Side-chain swaps in a nanobody against a RelE/ParE family toxin

A tyrosine stands out from a helix of our target, a RelE/ParE family toxin of a type II toxin-antitoxin system, and the nanobody's long CDR3 loop gathers around its ring. Nearby lie an exposed strand edge, hydrophobic helix surfaces and several acidic side chains.

The target sequence: MERYRVELLPAAYLDLDEIFDYIMAENPHAANEILESIMQSLERLENYPHSGAPLLDRSLKKFSFRMVIIDPYIAFYRFIGNQVIVYRILHGARNYSRLLKDMIE

The starting nanobody, 125 residues long: EVQLLESGGGEVQPGGSLRLSCAASGFTFSEAYMSWYRQAPGKQREWVSTILRSGAAYYAESVKGRFTISRDNAKNTLYLQMSSLRAEDTAVYYCAKLFTKPDSTISLKSVLDYWGQGTLVTVKP

Backbone model:
């Protein structure tokens, strides 16, 4: 049975680092819990790369972004060439449309 | 290739002390966050302690005050000084690499899957 690779772009990896560092200073148990939750949610994409919700933003619709929600964070990814590429992991309140357009360009 | 090798485990009486070491290679040690985890027989792996690249250290409540995490960046070595050991501390202890500065795309498995072989700590009843 085939498993697909899940790769993080440098920006997504730095997003994780920033999330972890910020929460670790306030609540170390919570930081480890959220990191594991994000990782587990992304690991499911190894077997179910289409399981994330499609991003239906008008300006980004043609790029086929998908979302994994790990409240309050959203991981934005695409399934391309038999692999999952995670572009950003952002707080859900952020203006992700602009950030994602800049990365596609 | 990332390699982590834990050592320093053994048998100890309750109240005793041990110092665990983790020799690291294959990455820029000084830029990584480093952690200790443990897994008792039949139980899930649990977080024990993390030291940030800044040197700031954090601990699980169950070990706070008894364990001290430290790093020697010149020797690429992570340490866990354990004291006042109890029977519930019996477990295989693993060091783990978290986060370095990325220069390219990172495999998901590389974020948290770099574990050593572990070193067994047994605290006698």
């Amino acid at each position: 049975m085939e498993r697909y690779r899940v790769e993080l772009l440098p920006a997504a990896y730095l997003d994780l680092d920033e999330i972890f560092d910020y929460i670790m200073a306030e609540n170390p148990h919570a930081a480890n819990e959220i990191l594991e939750s994000i990782m587990q949610s992304l690991e499911r994409l190894e077997n179910y790369p289409h399981s994330g919700a499609p991003l239906l933003d008008r300006s980004l619709k043609k790029f086929s972004f998908r979302m994994v929600i790990i409240d309050p964070y959203i991981a934005f990814y695409r399934f391309i060439g038999n692999q999952v590429i995670v572009y950003r992991i952002l707080h859900g309140a952020r203006n992700y449309s602009r950030l994602l357009k800049d990365m596609i360009e | 290739e990332v390699q982590l090798l834990e050592s320093g485990g053994g048998e100890v009486q309750p109240g005793g002390s041990l110092r665990l070491s983790c020799a690291a290679s294959g990455f820029t040690f000084s830029e990584a966050y480093m952690s200790w985890y443990r897994q008792a027989p039949g139980k899930q792996r649990e977080w024990v302690s993390t030291i940030l690249r800044s040197g700031a250290a954090y601990y699980a409540e169950s070990v706070k005050g008894r364990f001290t995490i430290s790093r020697d960046n010149a020797k690429n070595t992570l340490y866990l000084q354990m004291s006042s050991l109890r029977a519930e501390d019996t477990a295989v202890y693993y060091c783990a690499k978290l986060f370095t500065k990325p220069d390219s795309t990172i495999s998901l498995k590389s974020v948290l899957d770099y574990w050593g072989q572990g070193t067994l700590v047994t605290v006698k009843p």

All structures and binding changes here come from computer prediction, and none is measured in the lab. Numbering runs sequentially along each chain, without an antibody scheme, and the target's tyrosine is Tyr13. Every swap is made in the binder, on the running best.

Our first variant has arginine in place of Thr100, a CDR3 residue whose backbone hydrogen-bonds to the target's Tyr13. Is it predicted to bind more or less avidly than the starting design? Less avidly. It has no reliable pose to inspect, but arginine may be too long for this part of the loop.

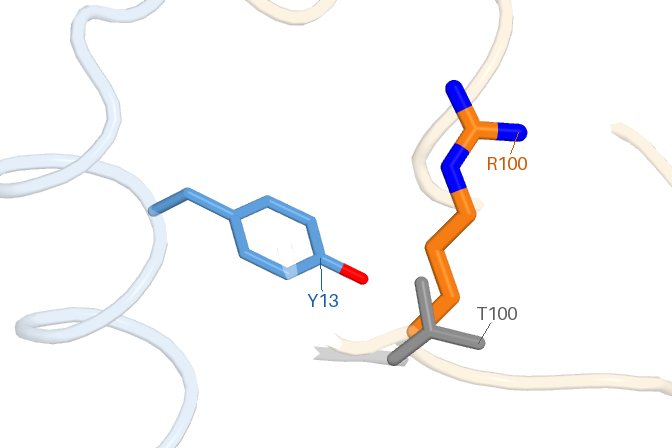
Arginine in place of Thr100 beside target Tyr13, with the old side chain gray, the new one orange and the target blue. The close-ups each come from a single predicted structure, whose polar contacts are dashed; some don't hold up in repeat predictions, and the text doesn't count them.

In CDR2, Arg53 forms a salt bridge with the target's Asp17. How does a variant with phenylalanine in its place fare against the running best? It fares worse in the prediction, and its placement is uncertain. An uncharged ring cannot form that salt bridge, which may be part of the cost.

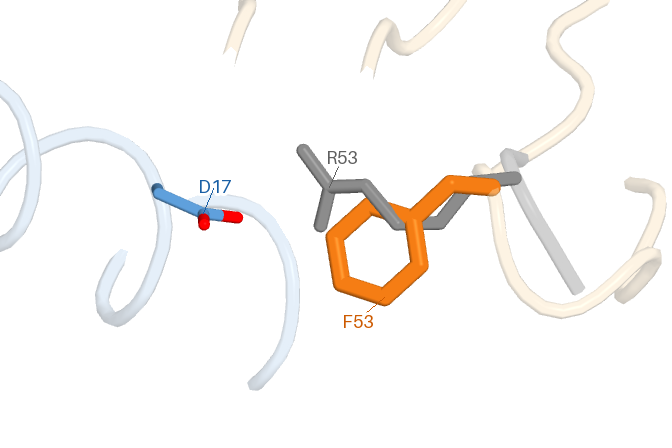
Phenylalanine in place of Arg53, with target Asp17.

Thr105 of CDR3 rests against the target's Glu7. What is the computed outcome of serine in its place? No meaningful shift, so threonine stays. Serine hydrogen-bonds to Glu7 and touches target Leu9, while the binder's Tyr33 stops packing against target Asp17. Either small hydroxyl-bearing residue seems to serve.

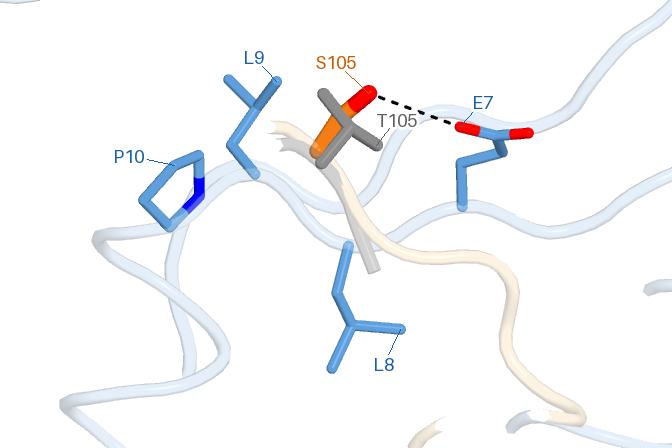
Serine in place of Thr105, with target Glu7 and Leu9.

Phe99 of CDR3 lies among the target's Tyr13, Leu16, Asp17, Phe20 and Leu35, its backbone hydrogen-bonded to Tyr13. What is the net effect of asparagine in its place? A net loss in predicted binding. No trustworthy complex emerges, but a small polar amide is probably a poor filler for this largely hydrophobic pocket.

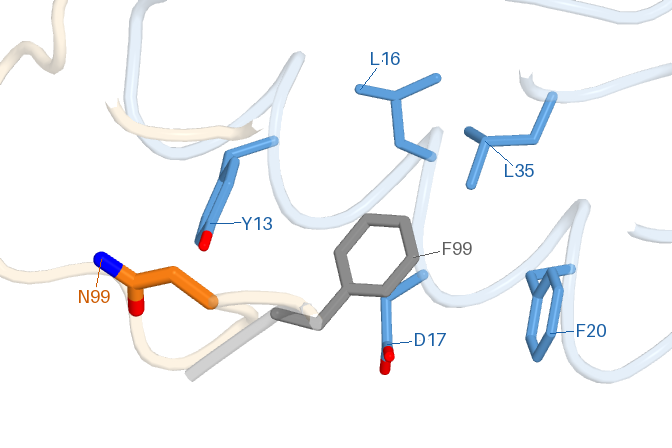
Asparagine in place of Phe99, with target Tyr13, Leu16, Phe20 and Leu35.

Ile106 of CDR3 pairs backbone to backbone with the target's Leu8 and leans on Tyr13. Does valine in its place sacrifice binding strength? No, predicted strength improves, and this variant becomes the running best. Valine keeps both contacts, while the binder's Thr105 no longer rests on target Glu7. The contacts do not explain the gain, though a side chain one carbon smaller may fit more easily.

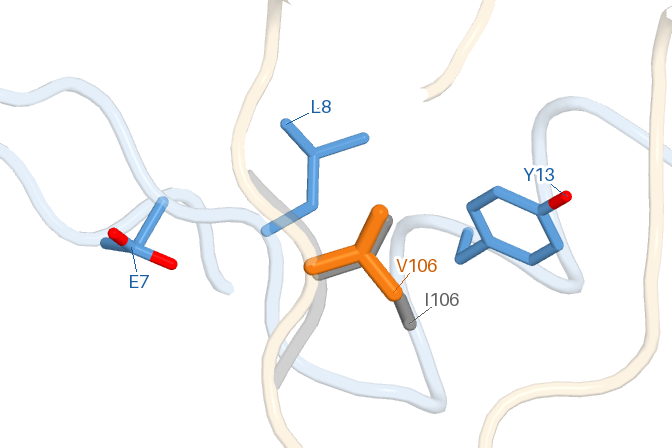
Valine in place of Ile106, with target Glu7, Leu8 and Tyr13.

Return to Thr100 and its backbone bond to the target's Tyr13. With isoleucine in its place, should we expect more or less avid binding? Far less avid, by the prediction, and with no dependable pose. Isoleucine branches as threonine does, so perhaps the loop needs threonine's hydroxyl or its small size, both of which arginine also lacks.

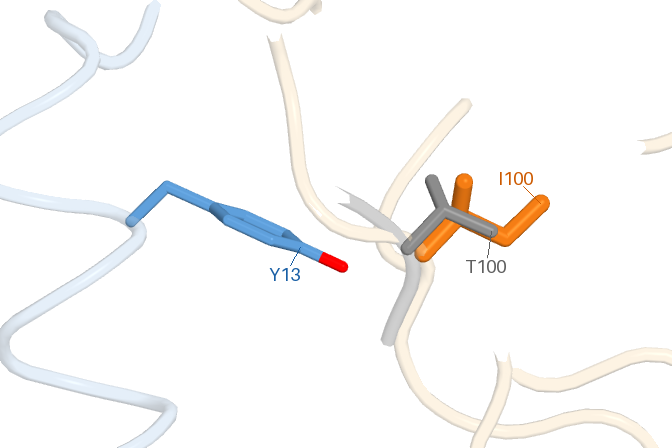
Isoleucine in place of Thr100, with target Tyr13.

Leu108 of CDR3 shares a backbone hydrogen bond with the target's Val6 and nestles among Val6, Leu8, Met39, Leu42 and Glu43. How does valine in its place fare? It fares better in the prediction and is carried forward. All those contacts persist, and the binder gains hydrogen bonds from Thr105 to target Glu7 and from the Phe99 backbone to target Tyr13. Valine favors an extended backbone, which may steady the pairing with the target's strand.

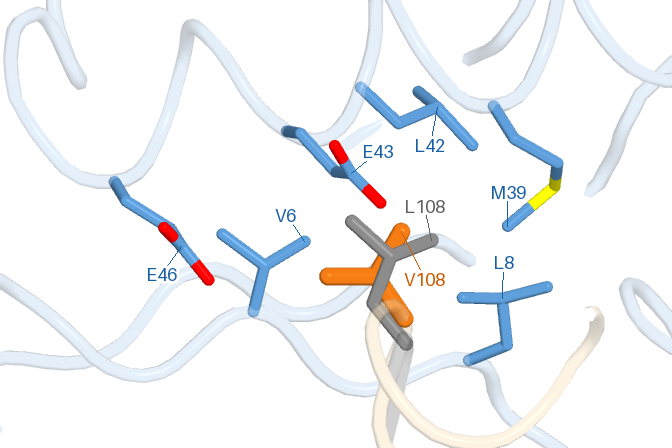
Valine in place of Leu108, with target Val6, Leu8, Met39, Leu42 and Glu43.

Thr105 now hydrogen-bonds to the target's Glu7 and touches Leu8 and Leu9. What is the outcome of phenylalanine in its place? A reduction in predicted binding. The ring reaches target Glu7, Leu9 and Ile85, but the hydrogen bond is gone. The new packing apparently cannot repay the loss of a small residue with a hydroxyl.

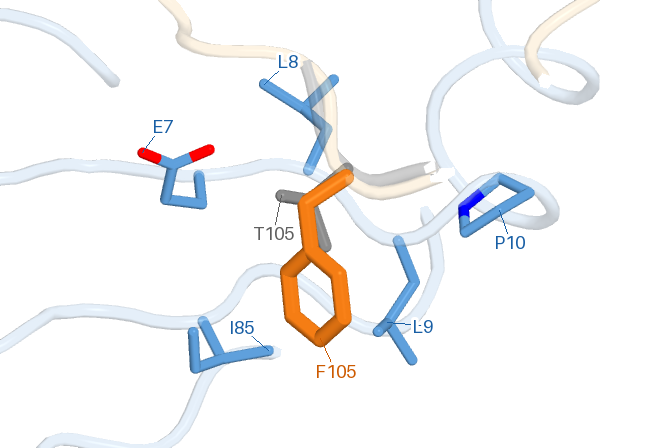
Phenylalanine in place of Thr105, with target Glu7, Leu9 and Ile85.

Val106 holds the backbone of the target's Leu8 and touches Tyr13. What is the net effect of phenylalanine in its place? A large net loss in computed binding. Both contacts survive, but hydrogen bonds from the binder's Tyr33 to target Asp17 and from Thr105 to target Glu7 disappear, the latter giving way to simple packing. The binder's Val108 also leaves target Glu43. The bulky ring seems to disturb the interface well beyond its own position.

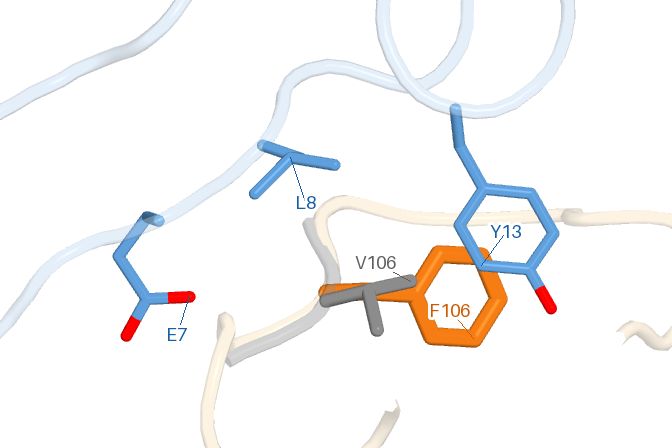
Phenylalanine in place of Val106, with target Glu7, Leu8 and Tyr13.

Consider leucine in place of Phe99, whose ring sits in the target's pocket between Tyr13 and Leu35. Does this swap sacrifice binding strength? Yes, a great deal of predicted strength. Leucine still touches target Tyr13, Leu16 and Phe20, but loses Asp17, Leu35 and the backbone bond. Elsewhere, the binder's Leu52 meets target Phe20, and its Lys101 takes over from Pro102 against target Leu14. Being hydrophobic is apparently insufficient without the ring's reach and shape.

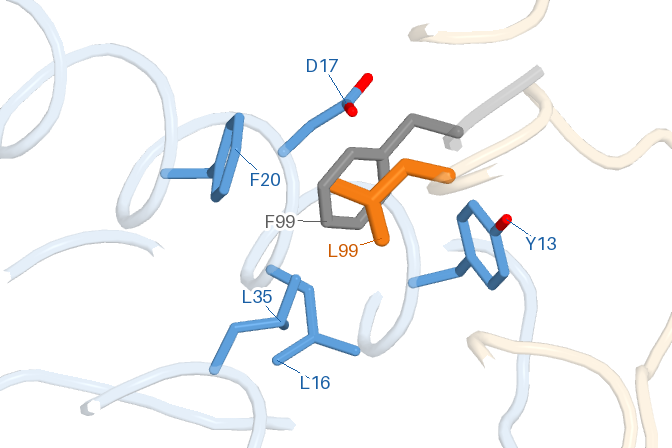
Leucine in place of Phe99, with target Tyr13, Leu16, Asp17, Phe20 and Leu35.

Now put lysine in place of Arg53, the salt-bridge partner of the target's Asp17. Is the modelled binding more or less avid? Far less avid, and the complex cannot be placed with confidence. Since lysine keeps the positive charge, the likely need is for arginine's longer reach or its flat guanidinium group, which can offer a carboxylate two hydrogen bonds.

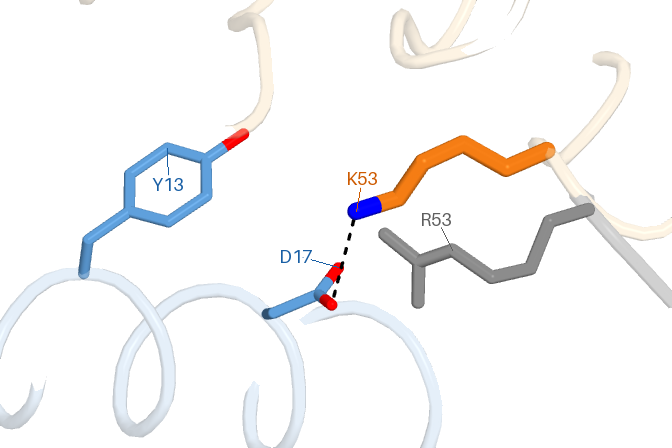
Lysine in place of Arg53, with target Tyr13 and Asp17.

Leu98, early in CDR3, touches the target's Phe20. Can you say how tyrosine in its place fares? It is predicted to fare worse. Tyrosine keeps that contact, adds target Leu35 and hydrogen-bonds to target Asn32, so the contacts do not account for the result. Touching more of the target need not mean fitting it better.

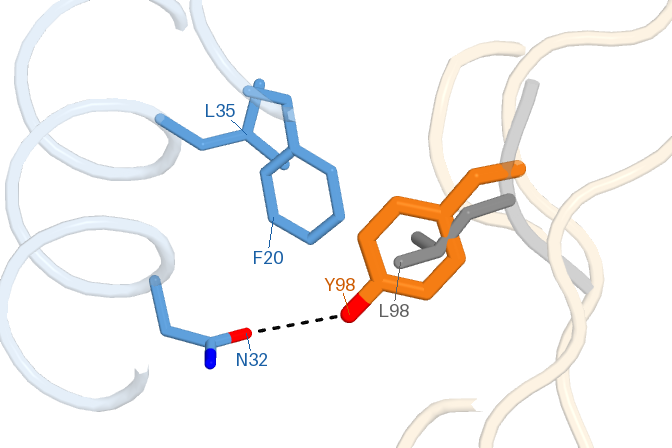
Tyrosine in place of Leu98, with target Phe20, Asn32 and Leu35.

Take leucine in place of Val106, which lies against the target's Leu8 and Tyr13. What is the binding outcome? A large predicted reduction, with no settled pose. Leucine is longer and branches one carbon farther from the backbone than valine or isoleucine, which may suit this strand-like stretch poorly.

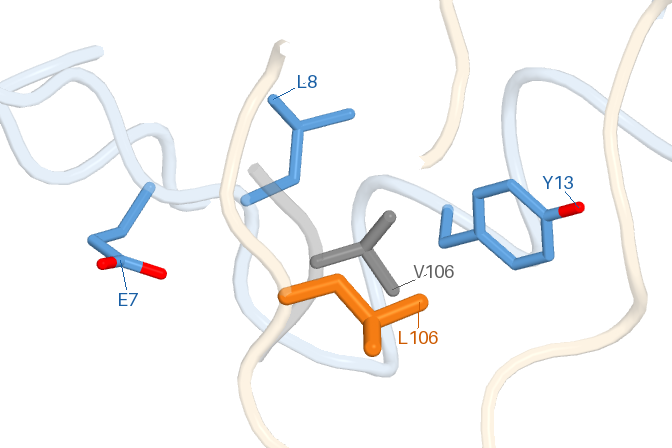
Leucine in place of Val106, with target Glu7, Leu8 and Tyr13.

Tyrosine in place of Phe99 adds a hydroxyl to the ring that contacts the target's Leu16, Phe20 and Leu35. What is the net effect? A large net loss in expected binding. The geometry is too uncertain to read, but the pocket may offer that hydroxyl neither room nor a partner.

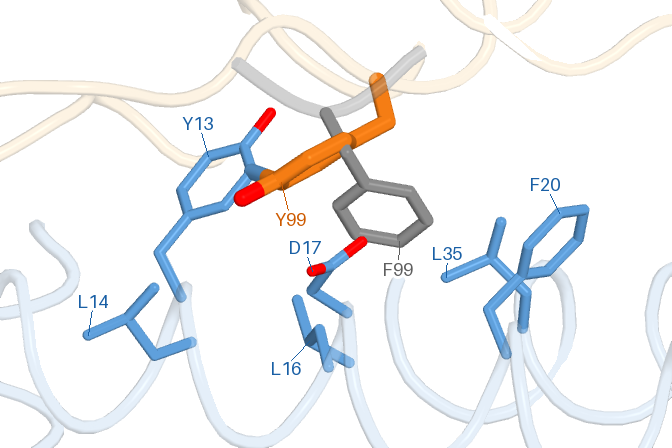
Tyrosine in place of Phe99, with target Tyr13, Leu16, Phe20 and Leu35.

Thr50 of CDR2 sits against the target's Phe20 and Met24. Does proline in its place sacrifice binding strength? Yes, predicted strength falls sharply. Proline keeps only Met24. The binder also loses Tyr33's hydrogen bond to target Asp17, Trp47's contact with target Pro28 and Tyr58's with target Ala25. With its constrained backbone and missing amide hydrogen, proline probably distorts the strand supporting this face.

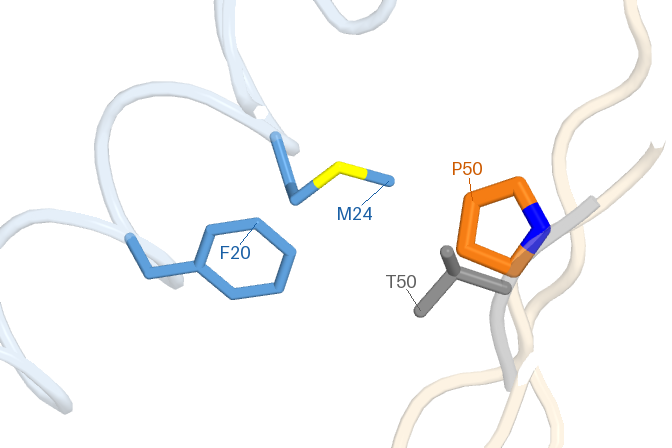
Proline in place of Thr50, with target Phe20 and Met24.

Pro102 of CDR3 touches the target's Pro10, Tyr13 and Leu14. With valine in its place, does the variant bind more or less avidly? More avidly, by the prediction, and it becomes the running best. Valine keeps Pro10 and Tyr13 but gives up Leu14, and the binder's Phe99 loses its backbone bond to Tyr13. These losses leave the gain unexplained, although the loop may sit more comfortably without proline's constraint.

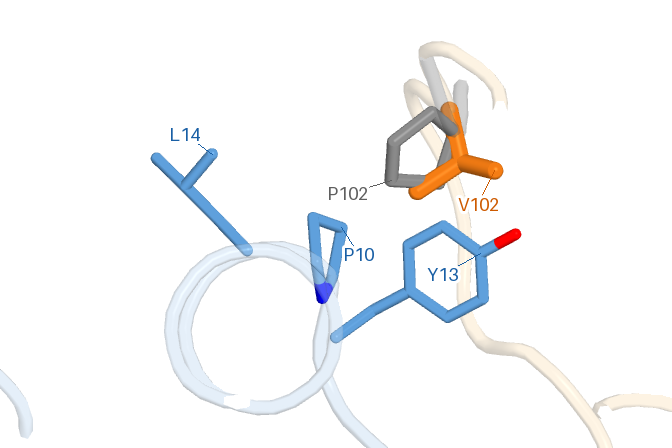
Valine in place of Pro102, with target Pro10, Tyr13 and Leu14.

Suppose we put tryptophan in place of Val106, beside the target's Leu8 and Tyr13. How does that variant fare? Far worse in the computation, which yields no convincing arrangement of the two proteins. As with phenylalanine, the ring system is probably too large for the space between strand and helix.

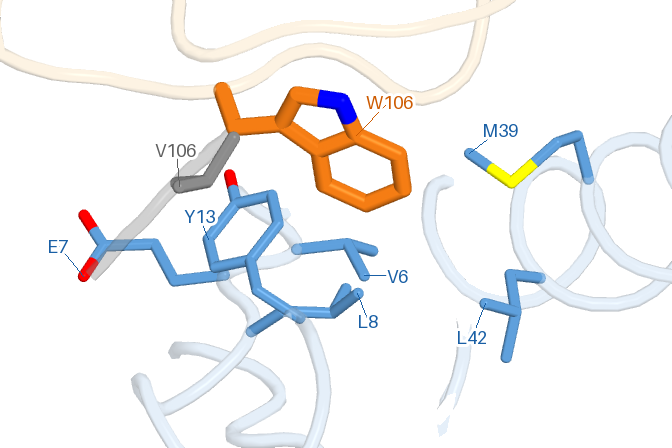
Tryptophan in place of Val106, with target Val6, Leu8, Tyr13, Met39 and Leu42.

And what is the outcome of alanine in place of Val106, at the same contact with the target's Leu8 and Tyr13? A large reduction in predicted binding. Alanine retains both contacts, yet the binder's Tyr33 stops packing against target Asp17, Val102 leaves target Pro10, and Thr105 loses its hydrogen bond to target Glu7. A lone methyl group may be too little to brace the loop.

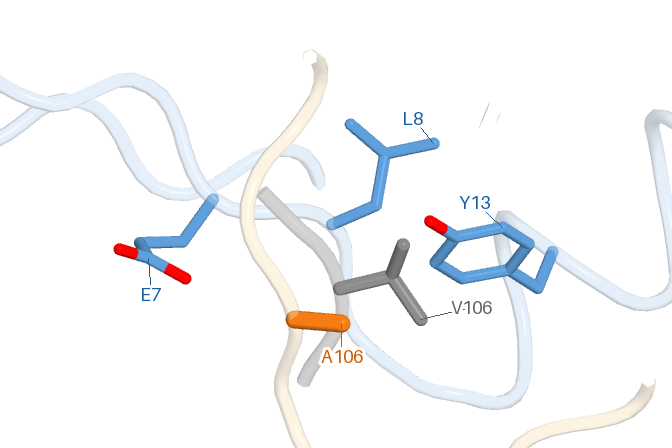
Alanine in place of Val106, with target Glu7, Leu8 and Tyr13.

The best design overall carries valine in place of each of Pro102, Ile106 and Leu108. It is predicted to bind far better than the start, and its interface is modelled with confidence.

Its sequence: EVQLLESGGGEVQPGGSLRLSCAASGFTFSEAYMSWYRQAPGKQREWVSTILRSGAAYYAESVKGRFTISRDNAKNTLYLQMSSLRAEDTAVYYCAKLFTKVDSTVSVKSVLDYWGQGTLVTVKP

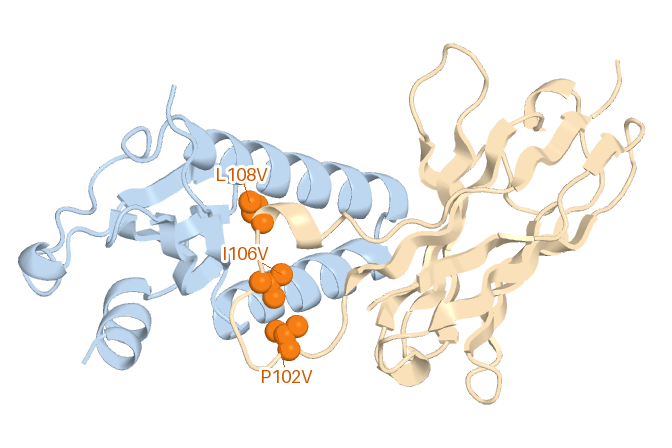
The final complex, with the target pale blue, the binder pale orange and the side chains that differ from the start as orange spheres.

So what does this target want from a binder? The predictions favor a CDR3 that pairs with the target's strand at Val6 and Leu8, using compact side chains branched next to the backbone. Valine is preferred to leucine at binder position 108. At 106 the choice is narrow: valine leads, isoleucine trails it, and alanine, leucine, phenylalanine and tryptophan fall far behind. Position 105 favors a small hydroxyl-bearing residue, threonine or serine, facing target Glu7.

Around the target's Tyr13 helix, the predictions favor phenylalanine at binder position 99, flanked by leucine at 98 and threonine at 100, with valine at 102. In CDR2 they favor Arg53 against target Asp17 and Thr50 against target Phe20 and Met24. The modelled interface also includes the binder's Tyr33, Tyr37, Trp47 and Tyr58, its Val111 and Leu112 against target Met39, and a salt bridge from Lys109 to target Glu46, though no variant tests these.

The predictions disfavor extra bulk along the paired strand, larger residues at binder positions 98 and 100, and proline at 50. They also warn against assuming that a similar residue will do, since lysine at 53 and tyrosine or leucine at 99 all carry a large cost in predicted binding.